Interviewer: The target is a HigA family addiction module antitoxin from Desulfovibrionaceae, and the site is a patch of helices and adjoining loops.

Target sequence: MDLFQEHPGIELRNIIKQKDMNISEFARMIDVSPSRINEIVHAKRSITLDTAIRLAKALNTTTKYWMEKQVDYDIAQLHS

Starting nanobody: QVQLQESGGGLVQAGGSLRLSCAASGIISRDNLLAWYRQTPGKQRERIAIILTNGSTSYVDSVKGRFTISRDDAKNTMYLQMNSLIPEDTAVYYCNLLQVSPSGTGEFWGRGTQVTVSS

Modelled complex:
């Protein structure tokens, strides 16, 4: 049975939009390049451990929260 | 349930200052994303300042250098220091809180406080 798993960048995009931020503004606030954030929110780039640490600090999540979502997505893509 | 209460609004002359407060009560994590919005009649609310839990801040251009957002986690209170006020700053000011959790996000709004800047 295949499980649908959304790329974690989609949730990140929704959080950014809900606070009326743009990608460049958010990227600066967490000290990550705008191109990296843009690729993540469009599901073109994986969330790495370094990025997950920065997201956790900024959004008050655990680092594991982002890493687990990325792993679940990657596993689901192998079964598609 | 989180409740937000703004205070510190009022009437002020152009060039003056006000400090807005937003106190949070209820069951609340100290780990929340906080923002100030404002709204003039007939327009949509505008997010004018935001502070992330890593301490980073961002402002819209119209208030940069004049407004400062801050938080006091021990008091569950957010502040907006507004200096060099101009008549265009006249609006209802709202505090906003977003909680991010594994079960989803929760968004909460204050009732708003009027700021009126006279020329």

How do they meet?

Designer: All structures and outcomes here are computed predictions, not measurements. Numbering runs sequentially along each chain, with no antibody scheme. Of the nanobody's binding loops, CDR1 touches target L59 and N60, CDR2 lies against target M29 and K57 through N60, and CDR3 reaches target I15, Q18, K19 and Y65.

Interviewer: Each round challenges the incumbent, the best design so far. Is L98F predicted to bind more strongly than the start?

Designer: Yes, it appears stronger, and becomes the incumbent. In CDR3, leucine rests against target Q18 and K19. Phenylalanine keeps both and reaches I15, probably covering more hydrophobic surface. Binder E107 also gains a salt bridge to target K19, and binder V100 now meets target Y65.

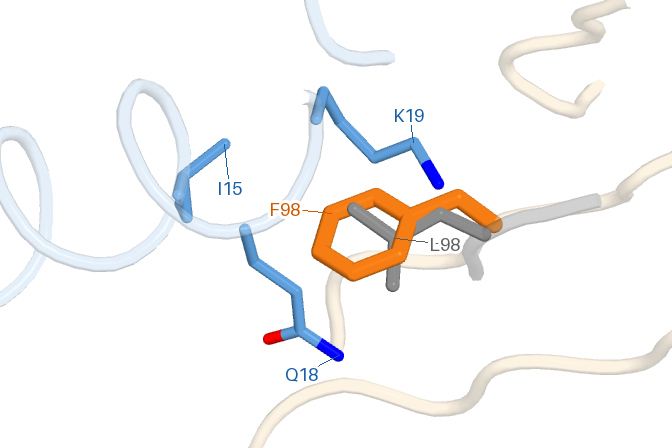
L98F, with the old side chain gray, the new one orange, and target I15, Q18 and K19 blue. The close-ups each come from a single predicted structure, whose polar contacts are dashed; some don't hold up in repeat predictions, and the text doesn't count them.

Interviewer: What does S56I+F98Q+T105Y do to affinity?

Designer: It sharply reduces predicted affinity. No reliable binding arrangement emerges, so the new contacts are unknown. Isoleucine cannot make the hydrogen bond from CDR2's S56 to the target M29 backbone, glutamine removes the F98 ring, and tyrosine enlarges CDR3's T105, which only grazes the target. Any could contribute.

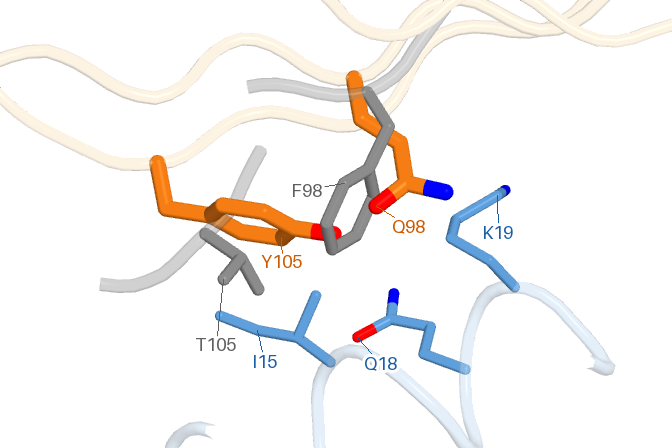
F98Q+T105Y, overlaid on the incumbent's pose, with target I15, Q18 and K19.

Interviewer: Is F98I+S101N+T105N tolerated without loss of affinity?

Designer: No, modelled affinity falls. Among these CDR3 residues, N101 preserves a backbone hydrogen bond to target Y65, and N105 remains peripheral. I98 touches target Q18 and K19 but misses I15, a plausible cause, though not an isolated one.

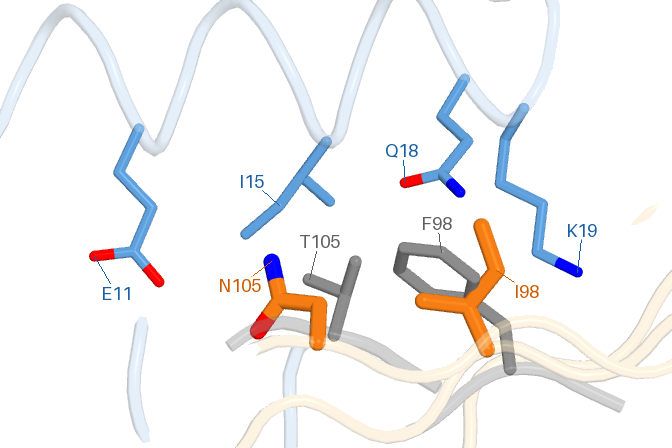
F98I+T105N beside target E11, I15, Q18 and K19.

Interviewer: Does L52F+S56D+P102A compromise binding relative to the incumbent?

Designer: Yes, severely in the prediction, which finds no convincing complex. In the incumbent, CDR2's L52 nestles against target F26, M29 and A58, S56 bonds to the target backbone, and CDR3's P102 touches target Y65. Added bulk, added charge and a looser loop are all suspects.

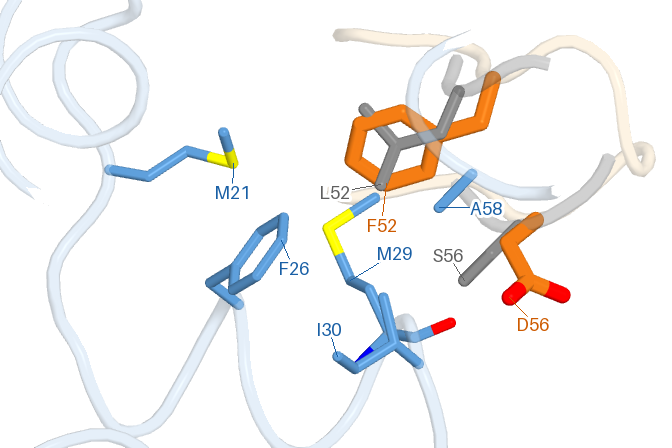
L52F+S56D, overlaid on the incumbent's pose, with target F26, M29 and A58.

Interviewer: Is S58I predicted to bind more strongly?

Designer: No, it appears far weaker, and cannot be placed with confidence. S58 in CDR2 hydrogen-bonds to target E25 while lying against E25 and M29. Isoleucine removes the hydroxyl and presumably pushes a greasy branch toward the acid.

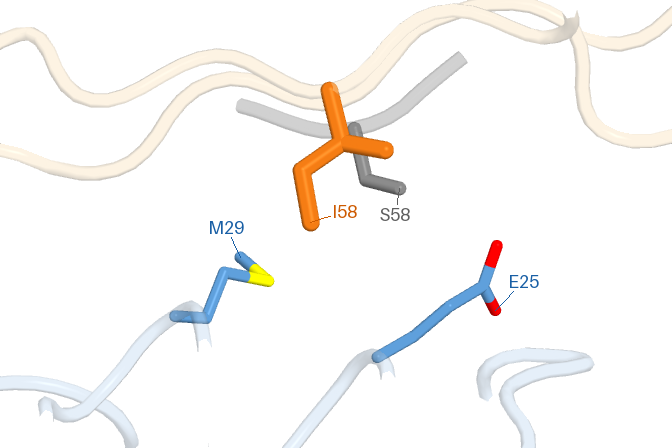
S58I beside target E25 and M29.

Interviewer: And what does S58R do to affinity?

Designer: It greatly reduces expected affinity, again leaving the arrangement uncertain. Arginine could in principle pair with target E25, but my inference is that it is too long for the space serine occupies.

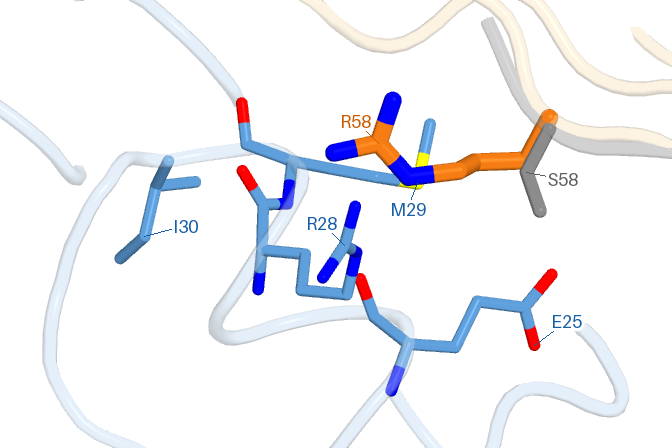
S58R, overlaid on the incumbent's pose, with target E25, R28, M29 and I30.

Interviewer: Is F98E+P102V+T105H tolerated?

Designer: No, much of the predicted affinity is lost. Binder E98 gains a salt bridge to target K19 but gives up I15, and binder V100 loses target I15 and T61. V102 still touches target Y65, while H105 makes no lasting contact. The new charge pair apparently cannot repay the lost packing, though the edits share responsibility in unknown proportions.

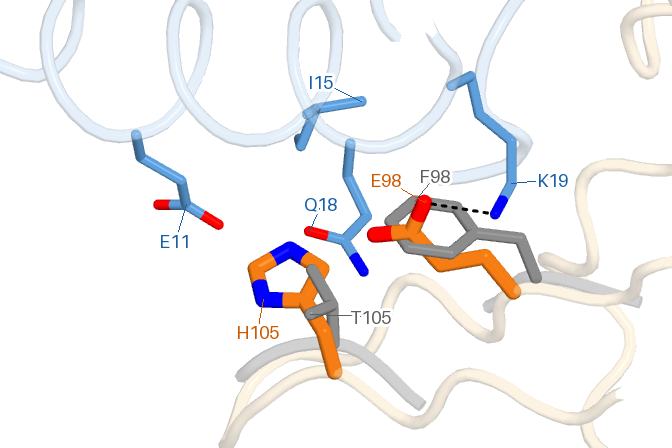
F98E+T105H beside target E11, I15, Q18 and K19.

Interviewer: Does T53Q compromise binding?

Designer: Yes, modelled binding is much weaker. The side chain of CDR2's T53 hydrogen-bonds to the target backbone from K57 through N60. Glutamine keeps the main-chain bond to target A58 and contact with N60, but loses that side-chain network. Although polar, it probably reaches too far.

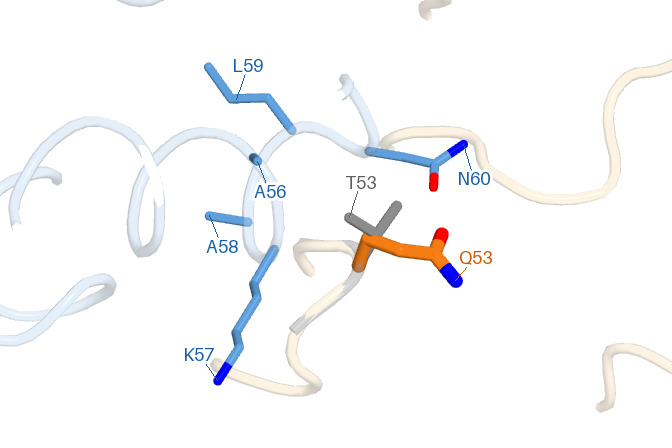
T53Q beside target A56 through N60.

Interviewer: Is V100A predicted to bind more strongly?

Designer: No, it appears weaker. This CDR3 valine sits against target I15, T61 and Y65, whereas alanine holds none of them steadily, presumably being too short. Binder E107 also loses its salt bridge to target K19.

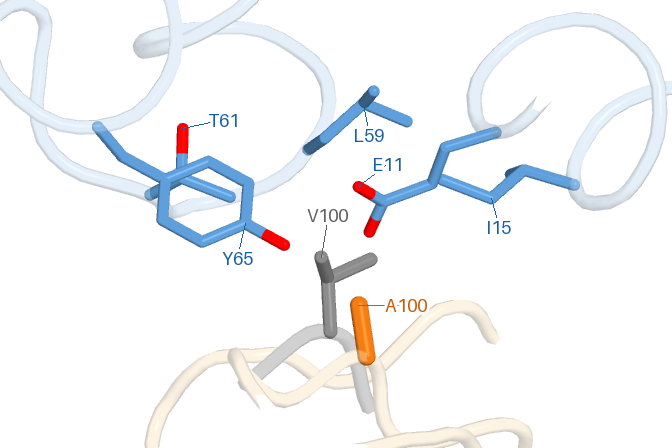
V100A beside target I15, L59, T61 and Y65.

Interviewer: What does L52F do by itself?

Designer: It reduces predicted affinity a great deal. The ring keeps leucine's partners and adds target M21 and I30, while binder I50 loses its contact with M21. I suspect it crowds a space leucine already fills: touching more residues need not mean fitting better.

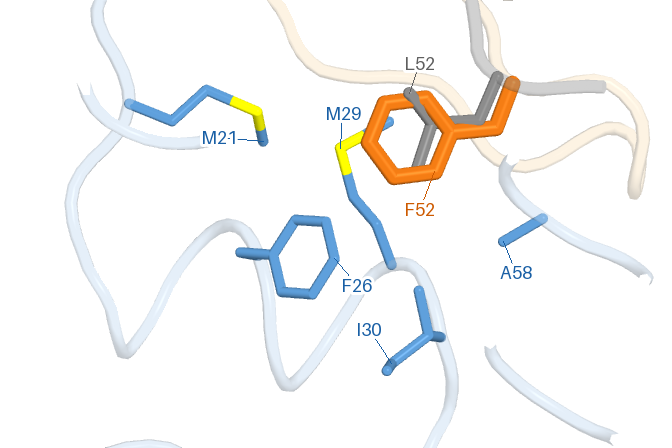
L52F beside target M21, F26, M29, I30 and A58.

Interviewer: Is T53I tolerated without loss of affinity?

Designer: No, the computed loss is large. Isoleucine is branched like threonine and lies against target A58, L59 and N60, but its side chain cannot hydrogen-bond. Neighboring binder residues L52 and N54 lose some packing too. Together with T53Q, this points to a precisely placed hydroxyl.

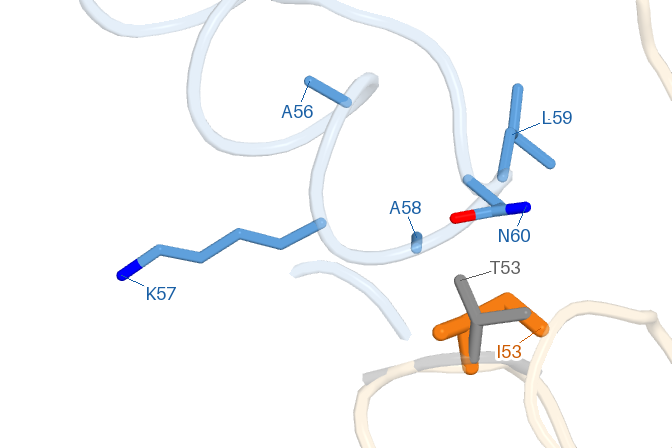
T53I beside target A56 through N60.

Interviewer: Does Q99R+S103D+G106E compromise binding relative to the incumbent?

Designer: No, it is a predicted improvement, and these edits join L98F in the new incumbent. None of these CDR3 positions touches the target consistently, before or after, so contacts do not explain the gain. Loop shape or electrostatics might, but no single edit can be credited.

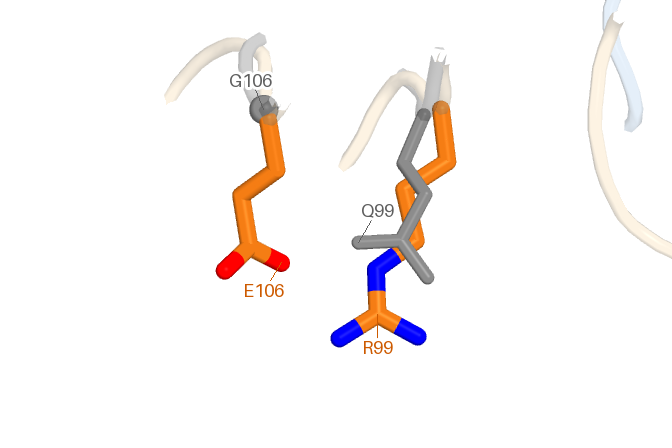
Q99R+G106E, with no target residue near enough to draw.

Interviewer: Is N54I+S56F+V100Y predicted to bind more strongly?

Designer: No, it appears far weaker, with no dependable placement on the target. In CDR2, N54 and S56 both hydrogen-bond to the target M29 backbone, which neither replacement side chain can do. Tyrosine may also be too bulky where valine meets target T61 and Y65.

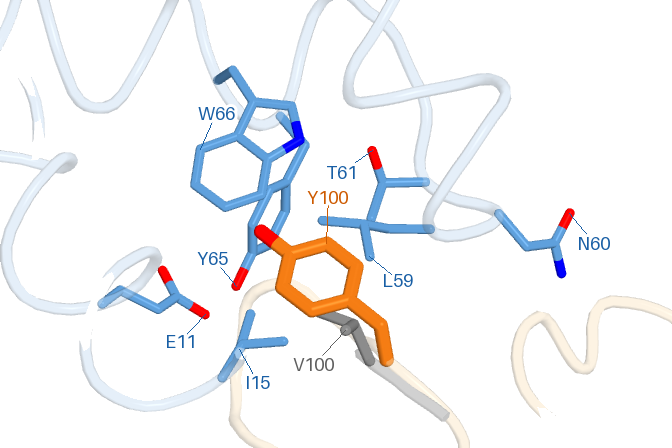
V100Y, overlaid on the incumbent's pose, with target I15, T61, Y65 and W66.

Interviewer: What does E107D do to affinity?

Designer: It leaves predicted affinity about the same, so the incumbent keeps E107. Either acid at this CDR3 position hydrogen-bonds to target Q18 and forms a salt bridge with K19, suggesting some freedom in length.

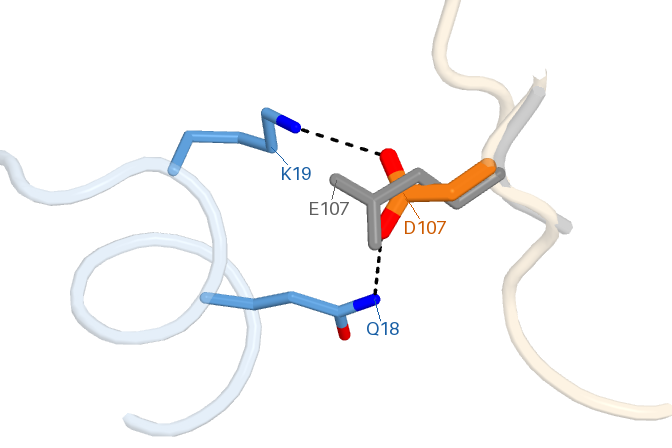
E107D beside target Q18 and K19.

Interviewer: Is T53Y+S58N+V100M tolerated?

Designer: No, expected affinity drops steeply. Binder N58 retains the hydrogen bond to target E25, and M100 adds target I15 and L59 to valine's contacts. Y53, however, leans on target K57 and N60 without threonine's side-chain bonds. That echoes the other T53 edits, though its companions may also contribute.

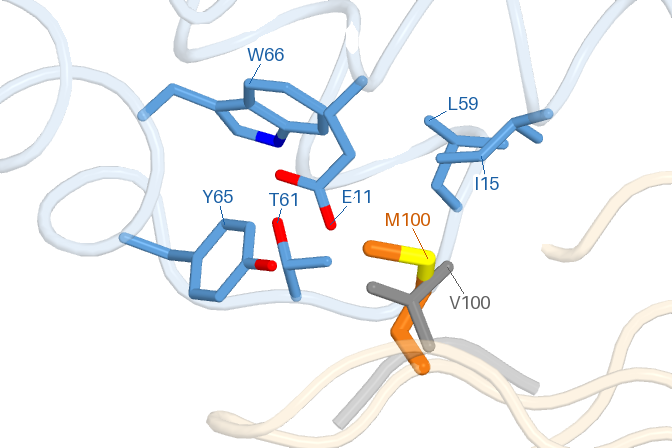
V100M beside target I15, L59, T61 and Y65.

Interviewer: Does D31Y+L52E+S56A compromise binding?

Designer: Yes, predicted binding suffers badly, and no trustworthy complex emerges. D31 in CDR1 makes a backbone hydrogen bond to target N60, which tyrosine might retain. Likelier culprits are glutamate bringing charge into L52's hydrophobic surroundings and alanine removing the S56 hydroxyl, but their effects cannot be separated.

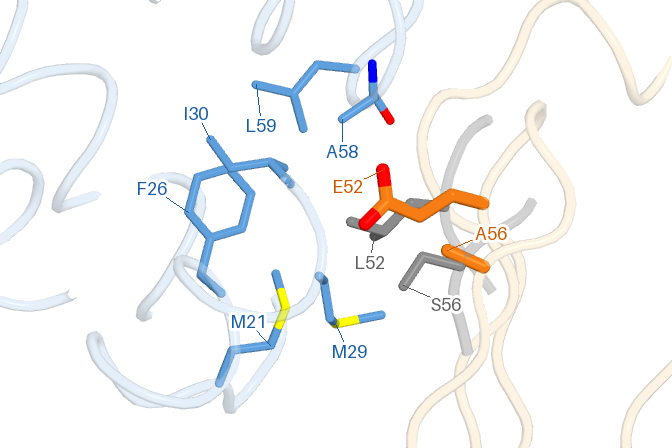
L52E+S56A, overlaid on the incumbent's pose, with target F26, M29, I30 and A58.

Interviewer: Which design comes out best overall?

Designer: The one carrying L98F+Q99R+S103D+G106E, predicted to bind far better than the start, with a confidently modelled interface.

Final sequence: QVQLQESGGGLVQAGGSLRLSCAASGIISRDNLLAWYRQTPGKQRERIAIILTNGSTSYVDSVKGRFTISRDDAKNTMYLQMNSLIPEDTAVYYCNLFRVSPDGTEEFWGRGTQVTVSS

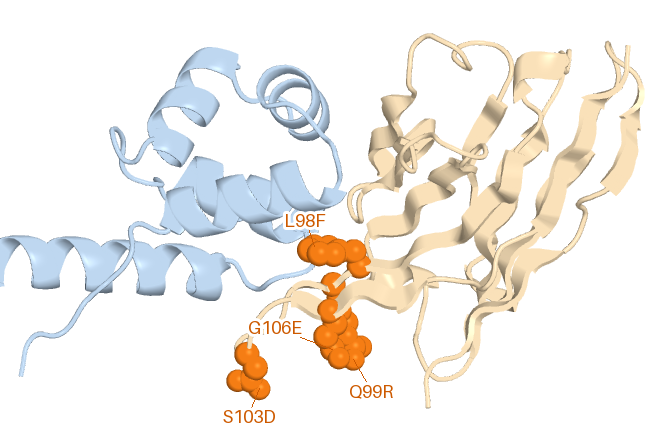
The whole final complex, with the target pale blue, the binder pale orange, and side chains changed from the start as orange spheres.

Interviewer: So what does this target want from a binder?

Designer: The predictions favor a closely fitted CDR2: threonine at 53 to bond with the target backbone, leucine at 52 against target F26, M29 and A58, and a small serine at 58 beside target E25. Binder N54 and S56 add bonds to the target backbone, though they change only in combination, so their individual importance is less certain. Framework Y37 and R47 make polar contacts around target K19 and D20 but go untested.

In CDR3, the predictions favor phenylalanine at 98 reaching target I15, valine's hydrophobic bulk at 100 near target T61 and Y65, and either acid at 107 for target Q18 and K19. Binder R99, D103 and E106 are favored as a group despite lacking steady contacts. Avoid enlarging binder positions 52 or 58, replacing the threonine at 53, or shrinking 100, and do not assume that extra contacts or a new salt bridge will raise predicted affinity.